The target, a phage portal protein from Lysinibacillus (possibly a single domain of it): MRTLYKIDENGFMLYGEEIFLLEDELTPDDGIYVGKPLPTNELGHQLPFQKIKWDGTQWIEGETEEEKNEREAQQLLESLKPSPNEIANAELEIKIVTMLTELEVIQ

The starting binder, an antibody Fv: VH: QVQLVQSGAEVKKPGESVKVSCKASGYTFTDYNIHWVRQAPGQGLEWMGWINPKNGKTQYNEKFKGRVTITADKSTSTAYMELSSLRSEDTAVYYCARNELFTWYWGQGTTVTVSS VL: DIQMTQSPSSLSASVGDRVTITCKASQNIDRFLAWYQQKPGKAPKLLISSAKRLQSGVPSRFSGSGSGTDFTLTISSLQPEDFATYFCQQTFNYPLTFGQGTKVEIK

Predicted starting complex, target first:
């Protein structure tokens, strides 16, 4: 029994389109398939890829340097945004100060 | 356009080492692996190994028993293949090549002659 | 290691002839086979990848067929520029291995 992974015309693996063939079954003609296992670490876990790509001889990281730089820049921007809890706490503090200020003005 | 330009011909004596360079242009050097292949006079091609320039990972043909070392310099977009303890049967044309899903780009070849 | 056995080792042919070169792998390599053309003093030129995918700029008189262990390169009508050495390469497992080559000579 062997697992074949379907790839697009640029070599990127298409998730969820794996097929399983017996050793004597022919690879289908309805797409481009690769019957090579995804690489794993020594514990059997899949190696972390951003984009799994077949280069013609092996599975490689298909994320380009430009894409990596853009992704890392976006991650940095997200880490600088306040958390939902921080926003909620600030809004609560504003409401408390506003109510105290209104009570003083009404008096 | 993709281009791989190799260093010039070398003449060596048995027991010496040779280091062949392969300068890449026309693409992002770290996005593709570089392979090294040799061809002895009148013989077929023989795969020597590959390097991933992004992380320096390599795999070698065990036939060379640790005599081959492949490296890459990101700053110059250049890959190197060094073959040590040269023998007369290492006389060959050495090629670097970059593979892509359905195609391969080859350098022009570097002739290494090992003679006493 | 996967051995690639080409036949014939050489052949003589005239312009216009149909030429057939075969390559046999020592084990099932699916469609992970490439065909190259090489002229004296030149780097190999890739003609066909994945057993039957014709490379850009390669004349349509070249075709490839087969899967598994038996593969064929066909030149439908030999031209003067086709006198060269042809060889196959398997890209299924490392070490990558090549056939011994087939020299196509003018008759």
């Amino acid at each position: 029994m062997r697992t074949l992974y379907k790839i697009d015309e640029n070599g990127f693996m298409l998730y969820g389109e794996e097929i399983f063939l017996l050793e004597d079954e022919l690879t289908p003609d309805d797409g481009i398939y690769v019957g090579k296992p995804l690489p794993t670490n020594e514990l059997g876990h899949q190696l972390p890829f951003q984009k799994i790509k077949w280069d013609g001889t092996q599975w490689i990281e298909g994320e380009t340097e430009e894409e990596k730089n853009e992704r890392e820049a976006q991650q940095l921007l997200e880490s600088l945004k306040p958390s939902p809890n921080e926003i909620a706490n600030a809004e609560l503090e504003i409401k408390i100060v506003t109510m105290l200020t209104e009570l003083e003005v009404i008096q | 356009q993709v281009q791989l330009v190799q260093s010039g011909a070398e003449v060596k004596k048995p027991g010496e080492s040779v280091k062949v360079s392969c300068k890449a242009s026309g693409y992002t050097f770290t996005d593709y692996n570089i392979h090294w292949v040799r061809q002895a006079p009148g013989q077929g091609l023989e795969w020597m190994g590959w390097i991933n320039p992004k992380n320096g990972k390599t795999q070698y043909n065990e036939k060379f028993k640790g005599r081959v070392t492949i490296t890459a310099d990101k700053s110059t977009s250049t890959a190197y293949m060094e073959l040590s303890s040269l023998r007369s049967e290492d006389t060959a044309v050495y090629y670097c090549a970059r593979n892509e899903l359905f195609t391969w780009y080859w350098g022009q070849g570097t002739t290494v002659t090992v003679s006493s | 290691d996967i051995q690639m056995t080409q036949s014939p080792s050489s052949l003589s042919a005239s312009v216009g002839d149909r030429v057939t070169i075969t390559c046999k792998a020592s084990q099932n390599i699916d469609r992970f086979l490439a065909w190259y053309q090489q002229k004296p003093g030149k780097a190999p030129k890739l003609l066909i990848s994945s057993a039957k995918r014709l490379q850009s700029g390669v004349p349509s008189r070249f075709s490839g067929s087969g899967s598994g262990t038996d593969f064929t390169l066909t030149i439908s009508s030999l031209q003067p520029e086709d006198f060269a050495t042809y060889f196959c390469q398997q890209t299924f497992n490392y070490p990558l291995t090549f056939g011994q080559g087939t020299k196509v000579e003018i008759k």

The site consisted mostly of loops and strands. At its center, the antibody's CDR-H3 and CDR-L3 loops met target Trp54 through Gln58. Heavy-chain loops also reached target Glu63 through Glu65, while the light chain touched target Thr27 and Lys36. Numbering runs sequentially along each chain and follows no antibody scheme.

All structures and outcomes here were computed, not measured. Each variant was built on the best design so far, the incumbent, and compared with it.

## Variant 1: CDR-H3 and CDR-L2

The first variant combined heavy-chain Trp104→Leu + light-chain Arg53→Ile. Trp104 had rested against target Thr57, while Arg53 had no consistent partner. Predicted binding deteriorated sharply, and no reliable binding pose emerged. Leucine may have been too small to replace the broad indole ring, though the accompanying loss of charge could also have mattered.

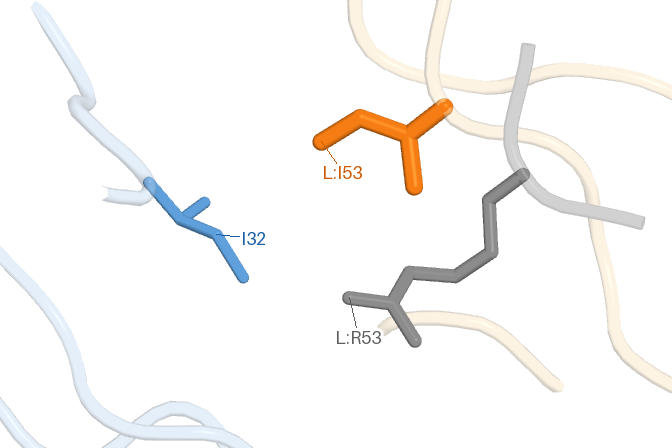
Light-chain Arg53→Ile beside target Ile32, with the old side chain in gray, the new one in orange and target residues in blue. Dashes in these pictures mark polar contacts in a single prediction; some don't hold up in repeat predictions, and the text doesn't count them.

## Variant 2: CDR-L1 and CDR-L3

Next came light-chain Arg31→Leu + Thr91→Ser. Arg31 had hydrogen-bonded to the backbone of target Thr27, and Thr91 had packed against target Thr57. Next to the incumbent, this variant was predicted to bind about equally well. Leu31 found no lasting contact, and heavy-chain Leu101 left target Gly11, but Ser91 bonded to the backbone of target Gly56. That bond may have offset the losses. The starting design stayed.

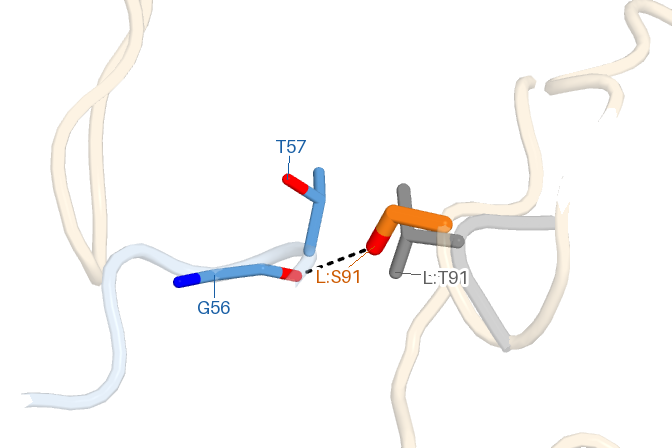
Light-chain Thr91→Ser with target Gly56 and Thr57.

## Variant 3: CDR-H3 and CDR-L3

Heavy-chain Asn99→Gly + light-chain Asn93→Gly removed two polar side chains. Asn99 had hydrogen-bonded to both the backbone and side chain of target Asp55, and Asn93 to target Lys36. Predicted affinity worsened greatly, with no dependable pose. Glycine cannot supply side-chain bonds and also loosens loops, so either replacement could have been responsible.

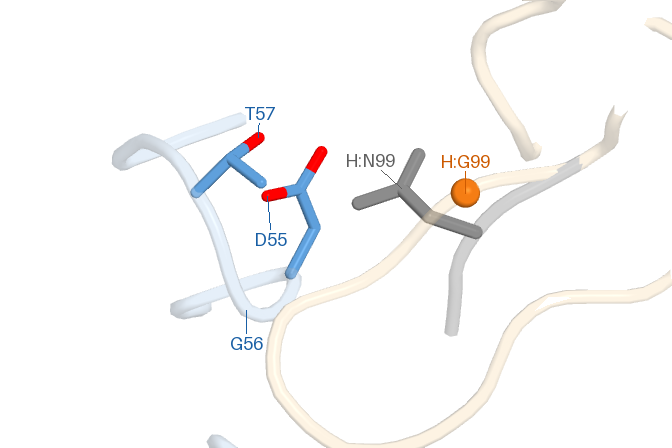
Heavy-chain Asn99→Gly, laid onto the earlier design's pose, with target Asp55, Gly56 and Thr57.

## Variant 4: CDR-H3

Heavy-chain Leu101→Asn was tested alone. The leucine had nestled against target Ile7, Asn10 and Gly11, its backbone bonded to that of target Asp55. Following this replacement, the target was expected to be bound far worse, and the antibody could not be placed with confidence. Asparagine is close to leucine in size but polar, which suggested that this spot needed nonpolar packing.

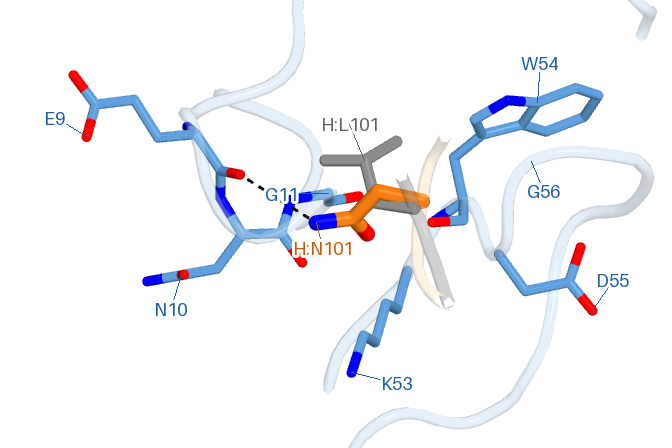
Heavy-chain Leu101→Asn among target Asn10, Gly11, Trp54 and Asp55.

## Variant 5: neighbors in CDR-H3

Heavy-chain Leu101→Ile + Phe102→Ile kept both positions hydrophobic. Leu101 had the contacts just described, and Phe102 had leaned on target Ile32. Modelled binding moved steeply downward, again without a trustworthy pose. Isoleucine branches right beside the backbone, which may have disturbed the loop's bond to target Asp55, although losing the aromatic ring could also have contributed.

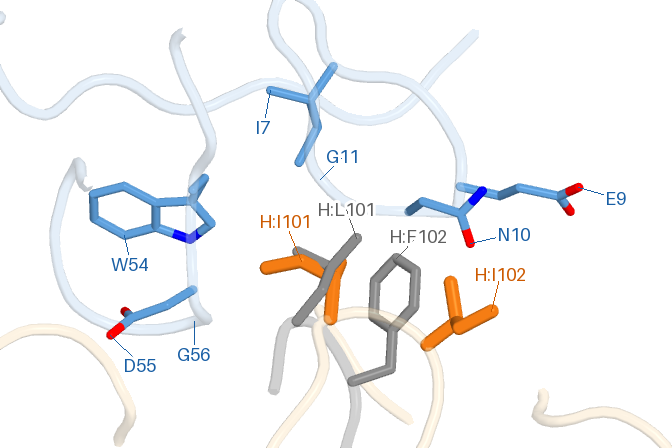
Heavy-chain Leu101→Ile + Phe102→Ile near target Ile7, Glu9, Trp54 and Asp55.

## Variant 6: CDR-H2

Heavy-chain Lys54→Arg exchanged one positive residue for another. The lysine had hydrogen-bonded to the backbone of target Glu63. Predicted binding improved greatly, and this variant became the incumbent.

Arg54 kept that bond and added a salt bridge to target Glu65, which also gained a hydrogen bond from heavy-chain Thr30. Arginine's broad guanidinium group donates hydrogen bonds in several directions, which probably let it serve both target residues at once.

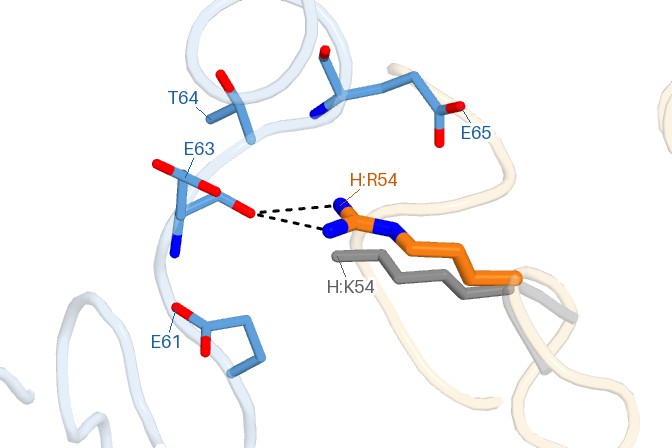
Heavy-chain Lys54→Arg with target Glu61, Glu63, Thr64 and Glu65.

## Variant 7: CDR-H1 and CDR-H3

This variant carried heavy-chain Asp31→Tyr + Leu101→Ile. Asp31 had touched target Thr64 and bonded to the backbone of target Glu65. In the incumbent, Leu101 lay against target Asn10, Gly11 and Trp54, still bonded to Asp55. The variant was predicted to bind far worse and yielded no convincing pose. Isoleucine's shape was again a suspect, but tyrosine might also have crowded target Thr64.

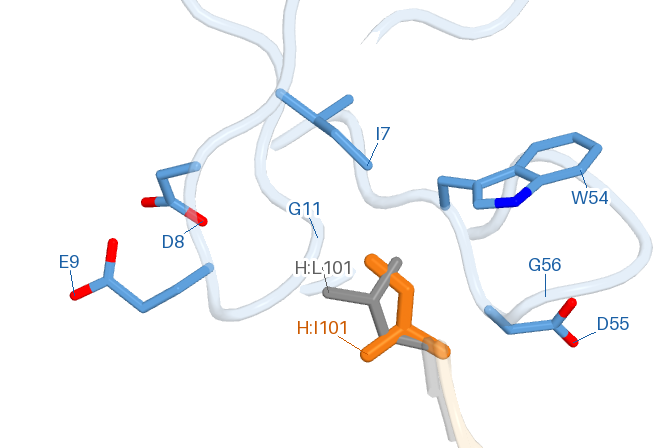
Heavy-chain Leu101→Ile with target Ile7, Gly11, Trp54 and Asp55.

## Variant 8: CDR-L1 and CDR-L3

Light-chain Phe32→Glu + Leu96→Ile altered residues that had packed against target Trp54 and Thr57, respectively. Predicted affinity improved, and both replacements entered the incumbent.

Glu32 only grazed target Trp54 and Gly56, and Ile96 only brushed target Thr57. Heavy-chain Leu101 also lost its packing with target Gly11, as did light-chain Tyr94 with target Gln58. These sparser contacts did not explain the gain.

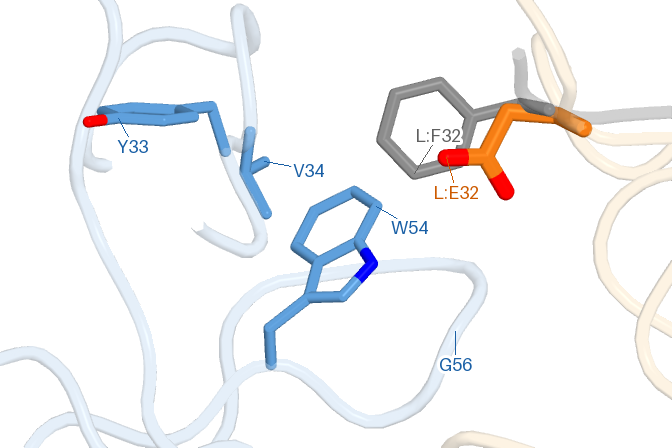
Light-chain Phe32→Glu near target Val34, Trp54 and Gly56.

## Variant 9: CDR-H1 and CDR-H3

In heavy-chain Asn33→Tyr + Phe102→Asn, one aromatic ring was added and another removed. Asn33 had skimmed target Asp55, Gln58 and Ile60, while Phe102 had packed on target Ile32. The target was expected to be bound worse than by the incumbent.

Tyr33 settled against target Gln58 and Ile60, and light-chain Tyr94 regained its packing on Gln58, but Asn102 scarcely reached target Glu9. The loss of bulk at heavy-chain 102 may have outweighed the new packing.

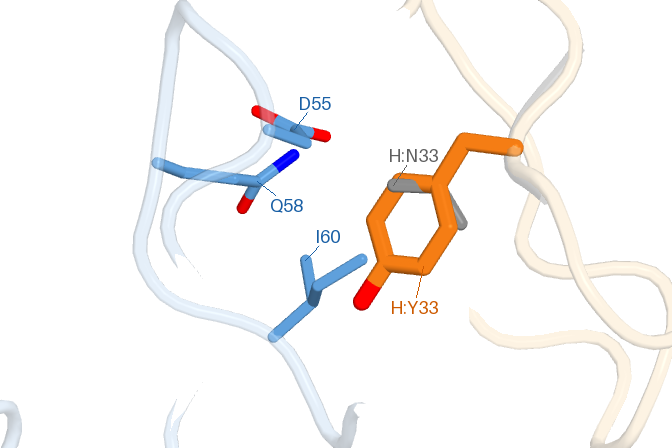
Heavy-chain Asn33→Tyr with target Asp55, Gln58 and Ile60.

## Variant 10: CDR-L1

Light-chain Asp30→Glu + Glu32→Phe lengthened one acid and restored the original phenylalanine. Asp30 had no stable contact, and Glu32 had only grazed target Trp54 and Gly56. Modelled binding moved upward, making this the incumbent.

Glu30 formed a salt bridge with target Arg2 and a hydrogen bond to the backbone of target Gly35. Phe32 packed against target Val34 and Trp54. Glutamate's extra reach and the ring's fit to a nonpolar patch were both plausible contributors.

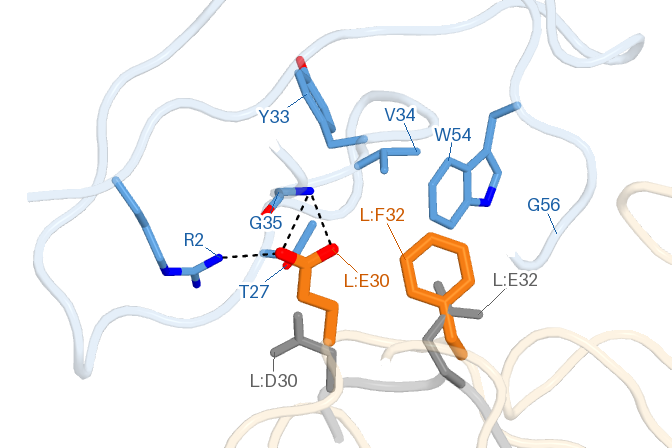
Light-chain Asp30→Glu + Glu32→Phe with target Arg2, Val34, Gly35 and Trp54.

## Variant 11: CDR-H3 and CDR-L3

Heavy-chain Leu101→Asn + light-chain Thr91→Asn followed. Leu101 had been packing on target Ile7 and bonding to the backbone of Asp55. Thr91 had bonded to the backbone of target Gly56 and rested on Thr57. Predicted binding deteriorated severely, leaving no credible pose. Asn101 alone had done the same earlier, so little could be learned about Asn91.

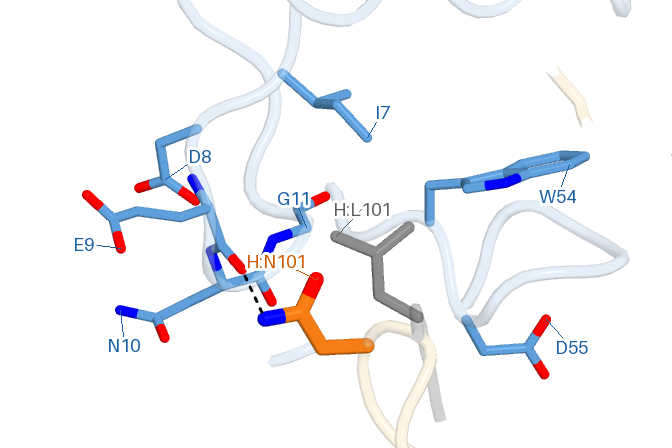
Heavy-chain Leu101→Asn with target Ile7, Asn10, Trp54 and Asp55.

## Variant 12: CDR-H1 and CDR-L2

Heavy-chain Asp31→Gly + light-chain Arg53→Gln removed two charges. Asp31 had held target Thr64 and Glu65, and Arg53 had by now acquired a salt bridge to target Glu9. Next to the incumbent, the variant was predicted to bind far worse.

Neither new residue kept a regular contact. Heavy-chain Asn99 lost a hydrogen bond to target Asp55, heavy-chain Phe102 shifted from target Glu9 to Ile32, and heavy-chain Arg54 gained packing on target Glu65. Releasing both peripheral anchors may have unsettled the center.

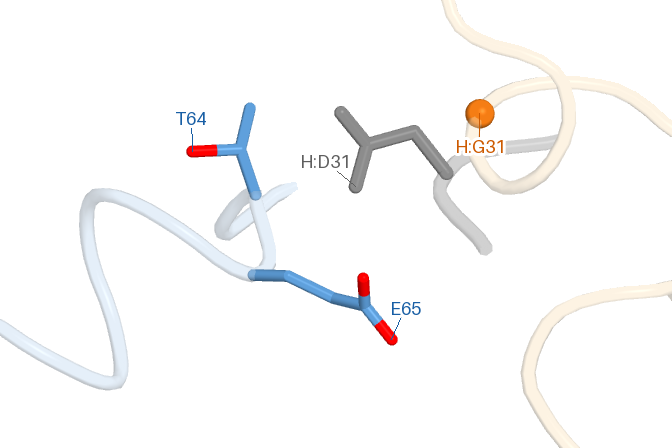
Heavy-chain Asp31→Gly beside target Thr64 and Glu65.

## Variant 13: CDR-H3 and CDR-L1

The next pair was heavy-chain Phe102→Lys + light-chain Glu30→Asn. Phe102 had lain against target Glu9, and Glu30 had engaged target Arg2 and Gly35. Predicted affinity worsened.

Lys102 still packed on target Glu9, but the shorter, neutral Asn30 held nothing consistently. Light-chain Arg31 lost its packing on target Thr27 and its bond to the Pro28 backbone, and light-chain Arg53 lost its bridge to Glu9. A loosened light-chain edge was a likely cause.

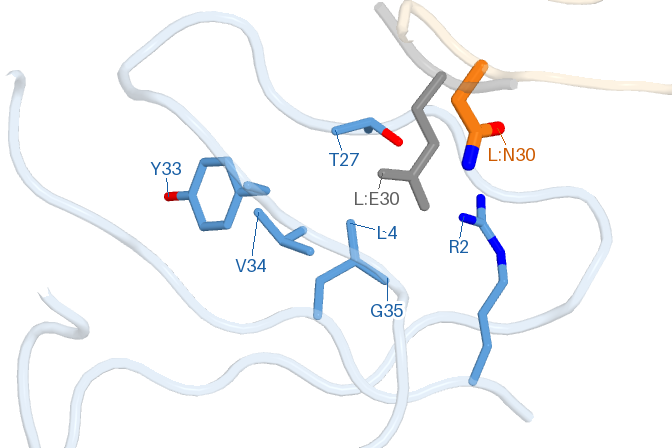
Light-chain Glu30→Asn near target Arg2, Thr27, Val34 and Gly35.

## Variant 14: CDR-H1 and CDR-H3

Heavy-chain Tyr32→His + Phe102→Lys paired the same lysine with a different replacement. Tyr32 had no persistent contact, and Phe102 had touched target Glu9. The target was expected to be bound about as well as by the incumbent, which stayed.

His32 remained unengaged, while Lys102 packed on target Glu9 and bonded to Asn10. Light-chain Glu30 and Phe92 gained packing on target Val34 and Trp54, respectively. Heavy-chain Leu101 left target Ile7, light-chain Arg31 lost its bond to target Thr27, and Glu30 lost its bridge to target Arg2. Lysine thus seemed tolerable, pointing to Asn30 in the previous decline, though the Arg2 bridge alone could not account for it.

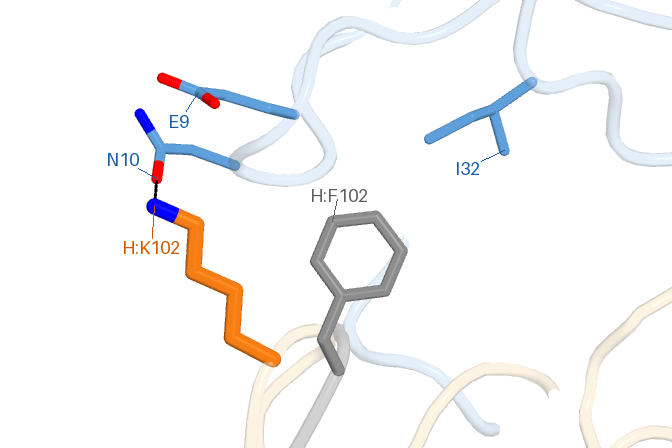
Heavy-chain Phe102→Lys with target Glu9, Asn10 and Ile32.

## Variant 15: CDR-H2

Heavy-chain Arg54→His replaced the residue that had linked the target's Glu63 backbone and Glu65 side chain. Modelled binding moved downward. His54 made only glancing contact with target Glu65 and Lys68, and heavy-chain Thr30 lost its bond to Glu65. Shorter and mostly neutral, histidine apparently lacked arginine's reach and charge.

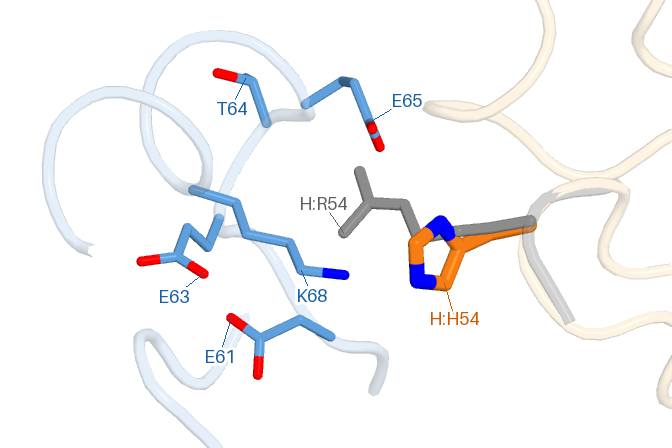
Heavy-chain Arg54→His with target Glu63, Thr64, Glu65 and Lys68.

## What this target wants

The best design was variant 10, carrying heavy-chain Lys54→Arg + light-chain Asp30→Glu + light-chain Leu96→Ile. It was predicted to bind far better than the start, with a confidently modelled interface.

Its sequence: VH: QVQLVQSGAEVKKPGESVKVSCKASGYTFTDYNIHWVRQAPGQGLEWMGWINPRNGKTQYNEKFKGRVTITADKSTSTAYMELSSLRSEDTAVYYCARNELFTWYWGQGTTVTVSS VL: DIQMTQSPSSLSASVGDRVTITCKASQNIERFLAWYQQKPGKAPKLLISSAKRLQSGVPSRFSGSGSGTDFTLTISSLQPEDFATYFCQQTFNYPITFGQGTKVEIK

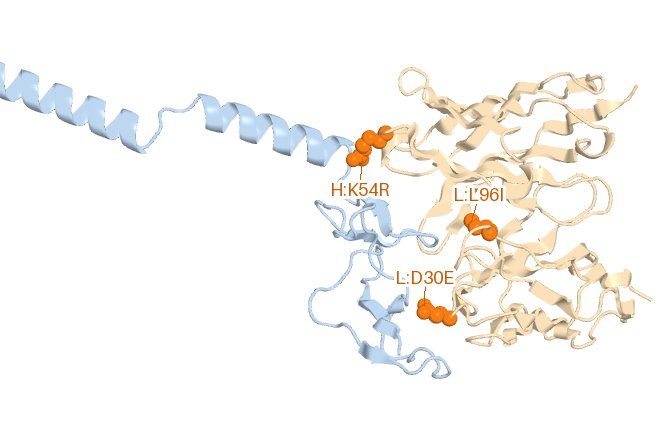
The whole final complex, with the target in pale blue, the binder in pale orange and side chains that differ from the start as orange spheres.

The predictions most clearly favored two heavy-chain residues, each tested alone: arginine at 54, spanning target Glu63 and Glu65, and leucine at 101, packed on target Ile7 and backbone-bonded to Asp55. Paired replacements gave more tentative support for keeping heavy-chain Asp31, Asn99 and Trp104. Heavy-chain 102 appeared to accept either a ring or a long lysine beside target Glu9.

On the light chain, the predictions favored a long acid at 30 near target Arg2 and Gly35, together with an aromatic ring at 32 against Val34 and Trp54. The best design also used light-chain Arg31 against target Thr27 through Asp29, Arg53 against Glu9, and residues 91 through 94 against Lys36 and Gly56 through Gln58.

The predictions argued against asparagine, and probably isoleucine, at heavy-chain 101, against histidine at heavy-chain 54, and against trading bonded polar side chains for glycine.